# Antibody substitutions against flagellar protein FlbD

Target, FlbD from Actinomycetes: MITLTRLSGSAFVLNSDLIERIDCTPDTVITLIDGKKYVVSESLETIVDAVRDYRSQVVAFGSQIAEAPPPPLRSARGNEPEHASSERSNLVPLARPHGEC

Starting antibody Fv, with heavy (HC) and light (LC) chains each numbered sequentially: VH: EVQLVQSGAEVKKPGASVKVSCKASGYTFTTYWGHWVRQAPGQGLEWIGGIFVREGNTKYRRKFQGRVTMTADTSTSTVYMELSSLRSEDTAVYYCTRLGDSDDGGGLEYWGQGTLVTVSS VL: DVQVTQSPSSLSASVGDRVTITCRSSQSIEDDDLENDLSWYLHKPGKAPQLLIYGISNRASGVPDRFSGSGSGTDFTLTISSLQPEDFATYYCLQQYLTRYTFGQGTKVEIK

The predicted pose of the binder on its target:
Amino acid sequence: MITLTRLSGSAFVLNSDLIERIDCTPDTVITLIDGKKYVVSESLETIVDAVRDYRSQVVAFGSQIAEAPPPPLRSARGNEPEHASSERSNLVPLARPHGEC
Amino acid sequence: EVQLVQSGAEVKKPGASVKVSCKASGYTFTTYWGHWVRQAPGQGLEWIGGIFVREGNTKYRRKFQGRVTMTADTSTSTVYMELSSLRSEDTAVYYCTRLGDSDDGGGLEYWGQGTLVTVSS
Amino acid sequence: DVQVTQSPSSLSASVGDRVTITCRSSQSIEDDDLENDLSWYLHKPGKAPQLLIYGISNRASGVPDRFSGSGSGTDFTLTISSLQPEDFATYYCLQQYLTRYTFGQGTKVEIK
């Protein structure tokens, strides 16, 4: 999910997994896999970077979950397994998404 | 409230450049395009171009390509339009303007007071 | 390269008359998500232009209900149902096609 800006200045969130292509001729137009089109204020380079950043954060967060102890969801009996100290790795916490509404 | 306040009138000679400023207030400056429109005496309104403030990317009407430069300064909430190689036909009132916020399209809802630029020998 | 033509270039009318101004564009407005738009403006000498209609048919804030817009595709109309003395002005349509903006040449409305 990435946050983009309409020509009017209003923000919206796009599912970047649905992008088929992005054209800049010279307007930045996103075409989705269903053929629906969006014109946006951002440059093509900005959108490419936002998609990369989003996917990189998903991978980083998934790696943290695999190394971290299970969160205390609900303790029926109060027992939690001990986890290895590898949860102190130098993994970077996920950044907050752009353009929070 | 949204306000757009422009710099004062300018008198220039042919071949010079002019830089008009437009100070914005009352909205989130970085998320909008700043547009420029002019009207020469006895002529209609003419769109010149716009700048997306956050990234600084610009779109110009083809007729002005190569002579116009639009910039923005986020620290002062000010957009600028510079027009170079001035000719007498560039004598006009120059307006900065911004689209409205409607989801159904906005039209150019907000306008500066205008800046008279006179090009005379 | 959108071209926008207004008709008529000028007209004379009396207070109370119905006035119709047309705007024809070389580029059709078909897709809501491409931010294509047709808007109408009133302009008096010495003042900034005033938005009257946006989104083809929506009145801007504070605009009297005697002003209405209609049309589709390439043909659009501004109607003033009962002309008032303050309506003496030049009217412009503006087509937004993606990031391009093209004004019509204007229609001067003079009161007889």
């Amino acid at each position: 999910m990435i946050t983009l800006t309409r020509l009017s200045g209003s923000a919206f969130v796009l599912n970047s997994d649905l992008i088929e292509r992005i054209d800049c001729t010279p307007d930045t137009v996103i075409t989705l896999i269903d053929g629906k089109k969006y014109v946006v204020s951002e440059s093509l380079e900005t959108i490419v970077d936002a998609v990369r950043d989003y996917r990189s954060q998903v991978v980083a967060f998934g790696s943290q979950i695999a190394e971290a102890p299970p969160p205390p969801l609900r303790s029926a009996r109060g027992n939690e397994p001990e986890h290895a100290s590898s949860e102190r790795s130098n993994l970077v916490p996920l950044a907050r998404p752009h353009g929070e509404c | 409230e949204v306000q757009l306040v422009q710099s004062g009138a300018e008198v220039k000679k042919p071949g010079a450049s002019v830089k008009v400023s437009c100070k914005a207030s009352g909205y989130t400056f970085t998320t909008y395009w700043g547009h420029w429109v002019r009207q020469a005496p006895g002529q209609g309104l003419e769109w010149i171009g716009g700048i997306f403030v956050r990234e600084g990317n610009t779109k110009y009407r083809r007729k002005f390509q190569g002579r116009v430069t639009m910039t923005a300064d986020t620290s002062t909430s000010t957009v600028y339009m510079e027009l170079s190689s001035l000719r007498s036909e560039d004598t006009a009132v120059y307006y900065c303007t911004r689209l409205g916020d409607s989801d159904d399209g906005g039209g150019l809802e907000y306008w500066g007071q205008g800046t008279l630029v006179t090009v005379s020998s | 390269d959108v071209q926008v033509t207004q008709s008529p270039s000028s007209l004379s009318a009396s207070v109370g008359d119905r006035v119709t101004i047309t705007c024809r564009s070389s580029q059709s407005i078909e897709d809501d998500d491409l931010e294509n738009d047709l808007s109408w403006y009133l302009h008096k000498p010495g003042k900034a232009p005033q938005l009257l209609i946006y989104g083809i048919s929506n009145r801007a804030s504070g605009v009297p209900d005697r002003f209405s817009g209609s049309g589709s595709g390439t043909d659009f109309t501004l109607t003033i149902s009962s002309l008032q003395p303050e309506d003496f002005a030049t009217y412009y349509c503006l087509q937004q096609y993606l990031t391009r903006y093209t004004f019509g040449q204007g229609t001067k409305v003079e009161i007889k």

Every structure and outcome here is a model's prediction rather than an experimental finding.

## Leucine in place of HC Glu55

Problem: I only have budget for variants that improve predicted binding. Does this one qualify?

Solution: It doesn't; predicted binding falls sharply. Glutamate hydrogen-bonds to target Ser43 and Thr46 and rests against Glu42. Leucine's side chain cannot form those bonds, which may explain why no reliable binding arrangement emerges.

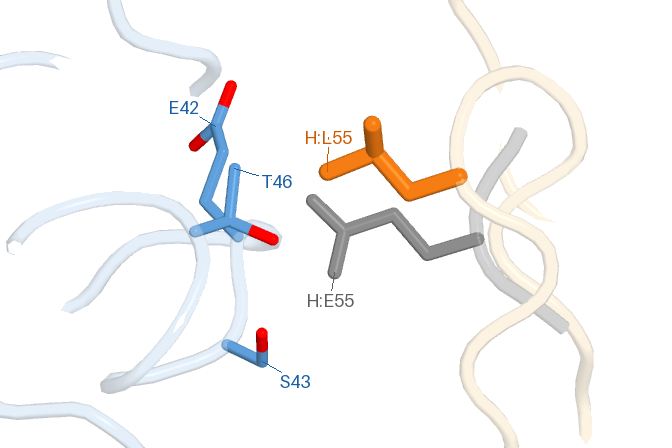
Leucine (orange) in place of HC Glu55 (gray), with target Glu42, Ser43 and Thr46 (blue). These views use one predicted model apiece and draw its polar contacts as dashes; the text follows the consensus of the predictions, so the two can differ.

## Leucine in place of HC Phe52

Problem: True or false: this variant is predicted to bind less tightly than the baseline, the best design so far.

Solution: True, far less tightly in the model. Phenylalanine lies against target Thr5 and Ser41, whereas the leucine variant cannot be placed with confidence. The broad ring probably matters.

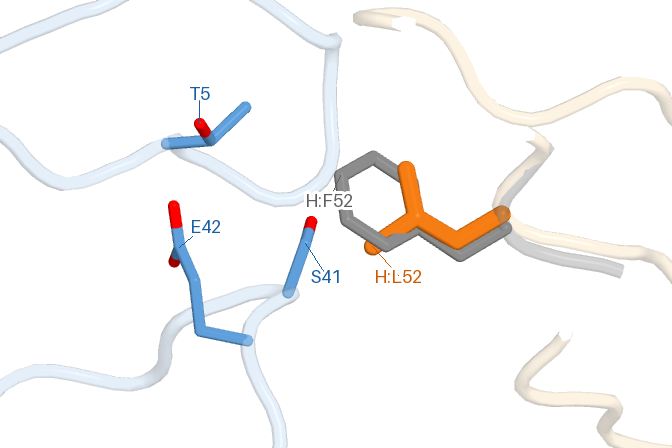
Leucine in place of HC Phe52, with target Thr5, Ser41 and Glu42.

## Methionine in place of LC Leu98

Problem: Is this variant a poorer predicted binder than the baseline?

Solution: No, it is a better predicted binder and becomes the baseline. Both side chains meet target Asp27 and Val39, while LC Leu34 loses contact with target Lys37. Flexible methionine may fit more comfortably, but the contacts don't explain the gain.

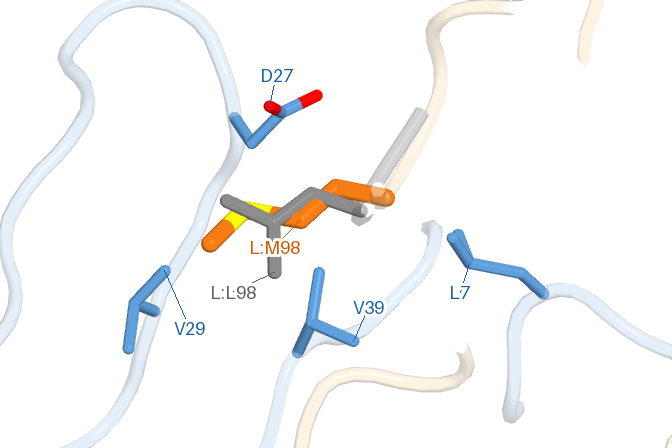
Methionine in place of LC Leu98, with target Asp27, Val29 and Val39.

## Histidine in place of HC Phe52

Problem: Does this substitution qualify for a budget limited to predicted gains?

Solution: It doesn't; computed binding drops steeply. The baseline's phenylalanine touches target Thr5, Ser41 and Glu42, and histidine leaves the complex uncertain. Taken with leucine's result, this suggests a need for a large nonpolar ring.

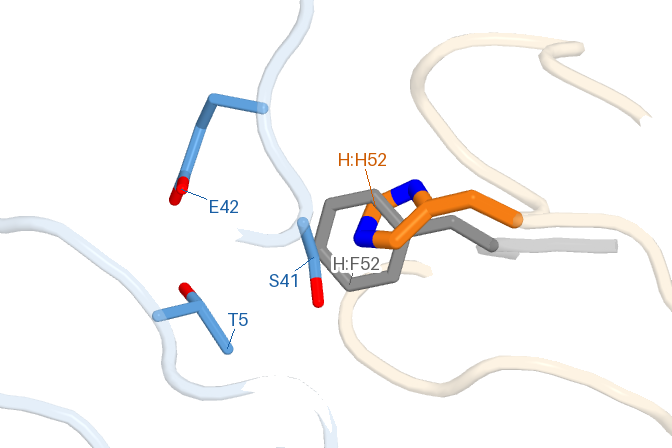
Histidine in place of HC Phe52, with target Thr5, Ser41 and Glu42.

## Tryptophan in place of LC Gln96

Problem: True or false: this substitution weakens the baseline's modelled binding.

Solution: True, modelled binding is much weaker. Glutamine only grazes target Leu7, while tryptophan presses against it. The bulky ring may crowd its surroundings, outweighing the added contact.

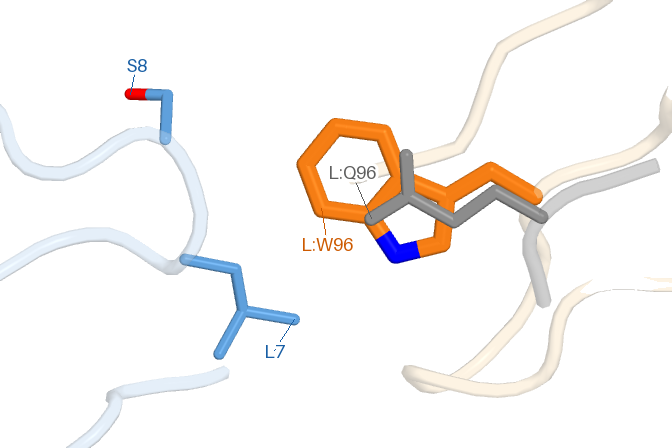
Tryptophan in place of LC Gln96, with target Leu7 and Ser8.

## Valine in place of HC Thr31

Problem: Should we expect a poorer binder than the baseline?

Solution: Yes, a poorer binder is predicted. Either residue only brushes target Thr5 and Gly9, and LC Leu34 gains contact with target Val29. These contacts leave the decline unexplained, though losing a water-friendly hydroxyl could contribute.

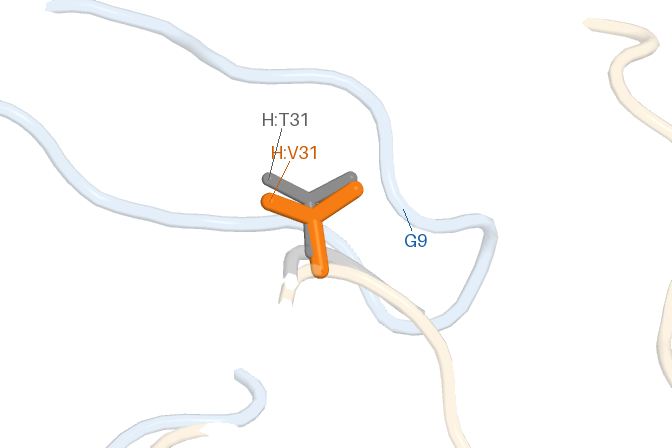
Valine in place of HC Thr31, with target Gly9.

## Tyrosine in place of LC Met98

Problem: I can only fund predicted improvements. Does this variant qualify?

Solution: It doesn't; predicted binding goes far down. Tyrosine keeps methionine's contacts with target Asp27 and Val39 and adds Val29. Its rigid ring may be too bulky for this spot.

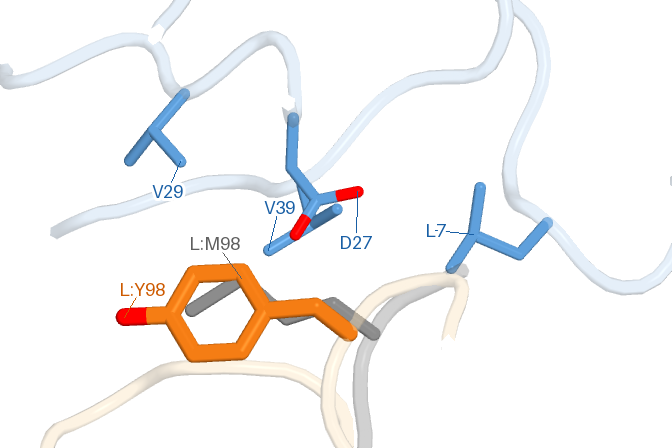
Tyrosine in place of LC Met98, with target Asp27, Val29 and Val39.

## Histidine in place of HC Arg54

Problem: True or false: this variant is computed to bind less tightly than the baseline.

Solution: True, computed binding weakens. Arginine hydrogen-bonds to target Thr5 and forms a salt bridge with Glu42. Shorter, mostly neutral histidine holds no lasting contact, the likely cause. HC Glu55 also shifts its packing from target Thr46 to Ser43.

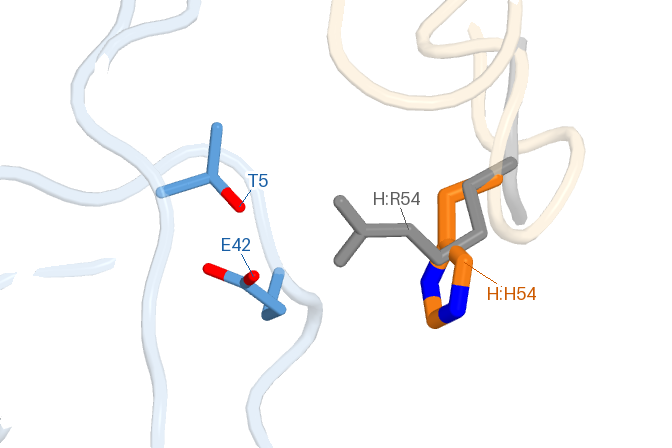
Histidine in place of HC Arg54, with target Thr5 and Glu42.

## Leucine in place of HC Trp33

Problem: Is this variant a poorer modelled binder than the baseline?

Solution: Yes, a far poorer one in the model. Tryptophan covers target Leu7 and Ser41 and hydrogen-bonds to the serine. Leucine retains only the Leu7 contact, so losing Ser41 is probably costly.

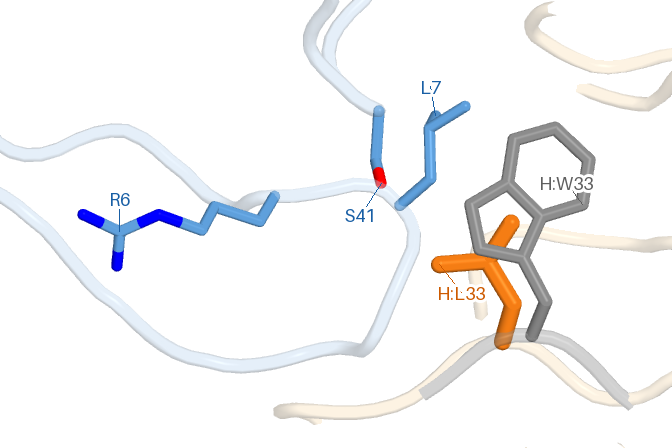
Leucine in place of HC Trp33, with target Arg6, Leu7 and Ser41.

## Serine in place of HC Thr31, tyrosine in place of HC Gly105

Problem: Does this pair earn a share of my budget for predicted gains?

Solution: It doesn't; predicted binding is about flat, and the baseline stays. Serine, like threonine, carries a hydroxyl and skims target Thr5 and Gly9. Neither residue at HC 105 steadily engages the target.

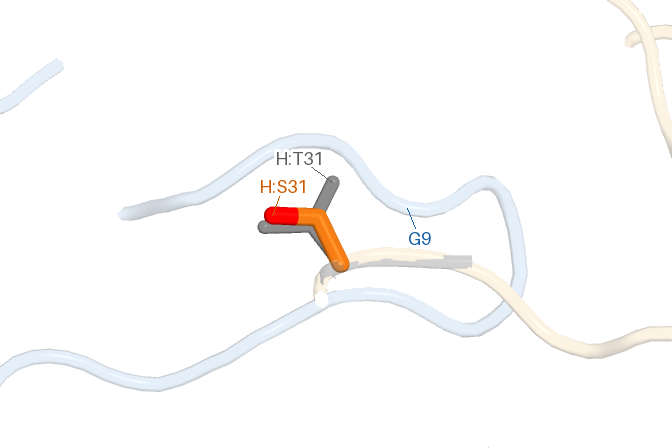
Serine in place of HC Thr31, with target Gly9.

## Methionine in place of HC Lys59

Problem: True or false: this variant is expected to bind less tightly than the baseline.

Solution: False; it is predicted to bind more tightly and becomes the baseline. Lysine hydrogen-bonds to the backbone of target Pro26, whereas methionine nestles against that residue. A nonpolar chain plausibly suits proline's ring better than a charged one.

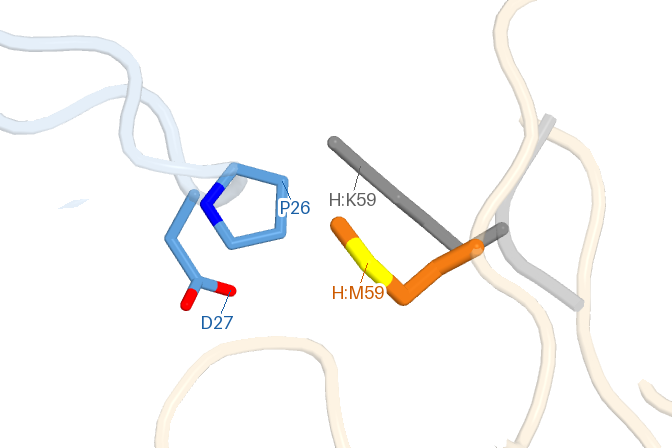
Methionine in place of HC Lys59, with target Pro26 and Asp27.

## Arginine in place of HC Asn57, glycine in place of HC Ser102

Problem: Does this pair make a poorer predicted binder than the baseline?

Solution: No, a better predicted binder, and both substitutions carry forward. Asparagine hydrogen-bonds only to the backbone of target Ser41. Arginine keeps that bond, adds others to Thr28 and the backbones of Pro26 and Glu42, and lies along Glu42 and Ser43. Glycine gives up a faint touch on target Ser8. Arginine's reach and hydrogen-bond donors may help, but neither substitution is tested alone.

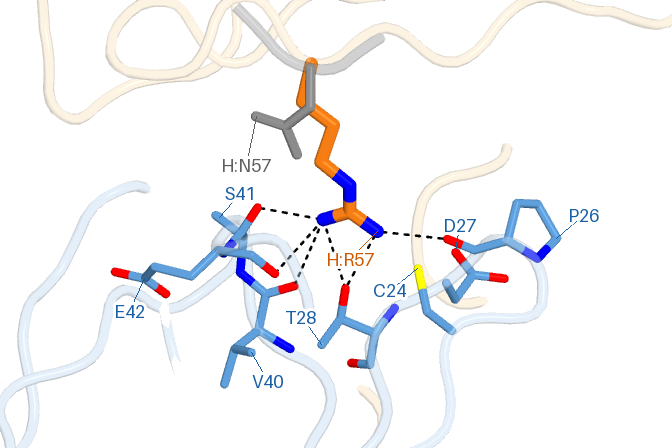
Arginine in place of HC Asn57, with target Pro26, Thr28, Ser41 and Glu42.

## Asparagine in place of HC Arg57, leucine in place of LC Met98

Problem: My budget covers only tighter predicted binders. Does this variant qualify?

Solution: It doesn't; predicted binding goes down. Arginine's network shrinks to asparagine's bond with the backbone of target Ser41. Methionine now meets target Asp27 and Val29, while leucine meets Asp27 and Val39. The decline agrees with the earlier gains, though either reversal could be responsible.

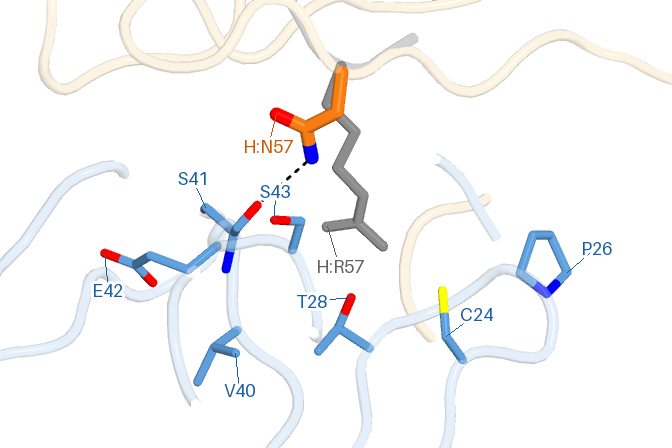
Asparagine in place of HC Arg57, with target Pro26, Thr28, Ser41 and Glu42.

## Histidine in place of LC Met98, tryptophan in place of LC Thr99

Problem: True or false: this pair loosens the baseline's modelled binding.

Solution: True, modelled binding is far weaker, with no dependable structure for the complex. In the baseline, methionine contacts target Asp27 and Val29, while threonine sits against Leu7 and Asp27 and hydrogen-bonds to the aspartate. Rings may overcrowd this patch, but their separate effects are unknown.

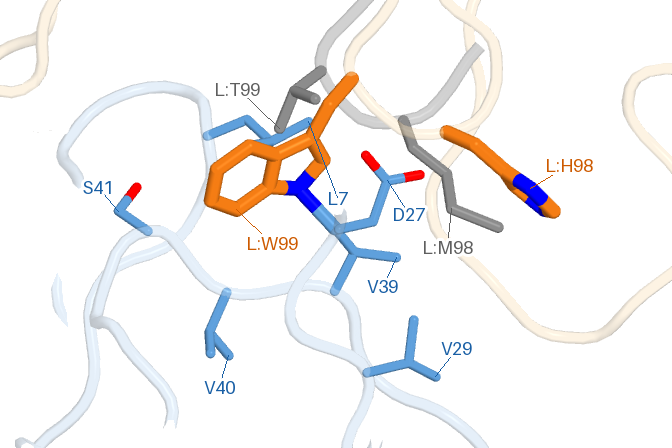
Histidine and tryptophan in place of LC Met98 and Thr99, with target Leu7, Asp27 and Val29.

## Glycine in place of LC Leu34, tyrosine in place of LC Thr99

Problem: Is this variant a poorer computed binder than the baseline?

Solution: Yes, it is computed to be much poorer, and its placement is uncertain. Glycine removes the side chain that leans on target Lys37 and Val39, and tyrosine may disrupt threonine's bonds to target Asp27. Either could account for the loss.

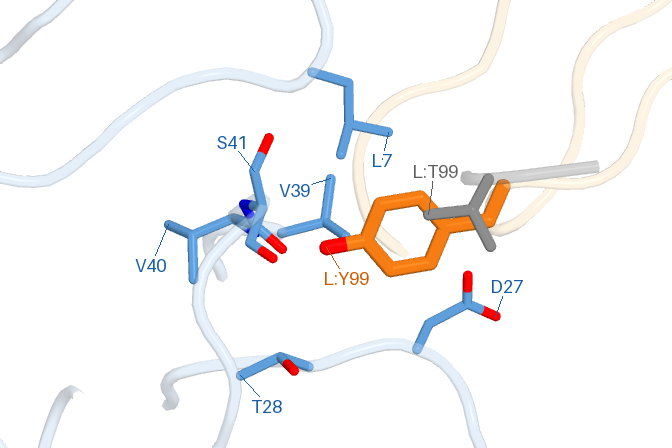
Tyrosine in place of LC Thr99, laid onto the baseline's pose, with target Leu7 and Asp27.

## Tyrosine in place of HC Asp104

Problem: With funds only for predicted improvements, does this substitution qualify?

Solution: It doesn't; predicted binding is roughly level, so the baseline stands. Neither side chain keeps steady contact with the target. LC Met98 loses its contact with target Val29, apparently at little cost.

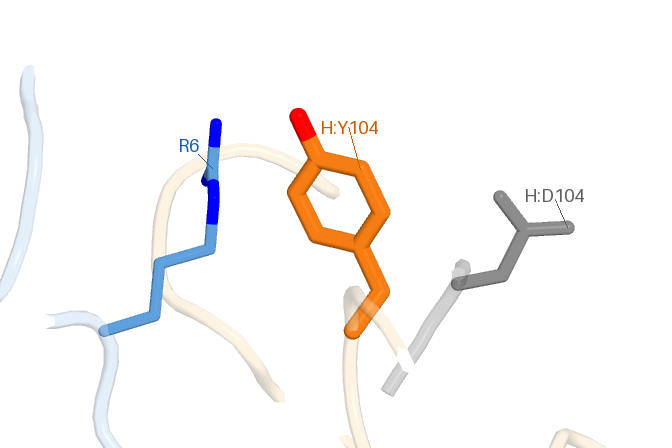
Tyrosine in place of HC Asp104, with target Arg6.

## What FlbD wants from a binder

The best design overall: VH: EVQLVQSGAEVKKPGASVKVSCKASGYTFTTYWGHWVRQAPGQGLEWIGGIFVREGRTMYRRKFQGRVTMTADTSTSTVYMELSSLRSEDTAVYYCTRLGDGDDGGGLEYWGQGTLVTVSS VL: DVQVTQSPSSLSASVGDRVTITCRSSQSIEDDDLENDLSWYLHKPGKAPQLLIYGISNRASGVPDRFSGSGSGTDFTLTISSLQPEDFATYYCLQQYMTRYTFGQGTKVEIK

It carries HC Arg57, Met59 and Gly102 with LC Met98. Its predicted binding is far better than the starting design's, and its interface is confidently modelled.

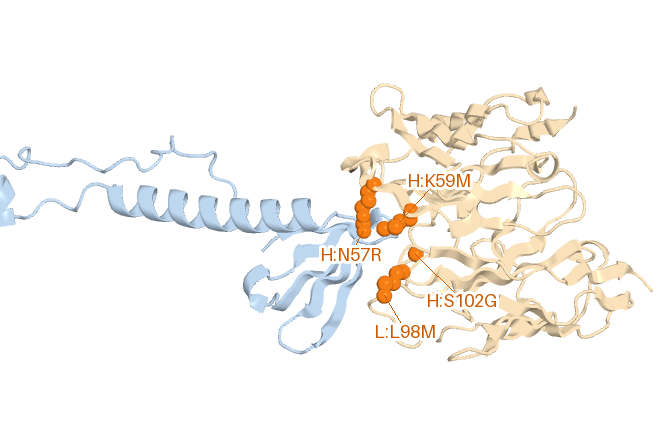
The final complex, with the target pale blue, the binder pale orange and side chains that differ from the start as orange spheres.

The predictions favor large aromatics, HC Trp33 and Phe52, against target Thr5, Leu7 and Ser41. Around target Glu42, Ser43 and Thr46, they favor the charged hydrogen-bonding groups of HC Arg54, Glu55 and probably Arg57. Flexible methionine suits HC 59 beside target Pro26, and LC 98 beside target Asp27. Nonpolar LC Leu34 and small, polar LC Thr99 seem worth keeping, though they change only in paired substitutions. LC Glu35, never varied, forms a salt bridge with target Arg6 and hydrogen-bonds to the backbones of Leu7 and Ser8.

The predictions discourage shrinking the HC aromatics, removing the polar contacts of HC 54 and 55, placing valine at HC 31, and adding bulky rings at LC 96, 98 and possibly 99, even where a ring touches more of the target.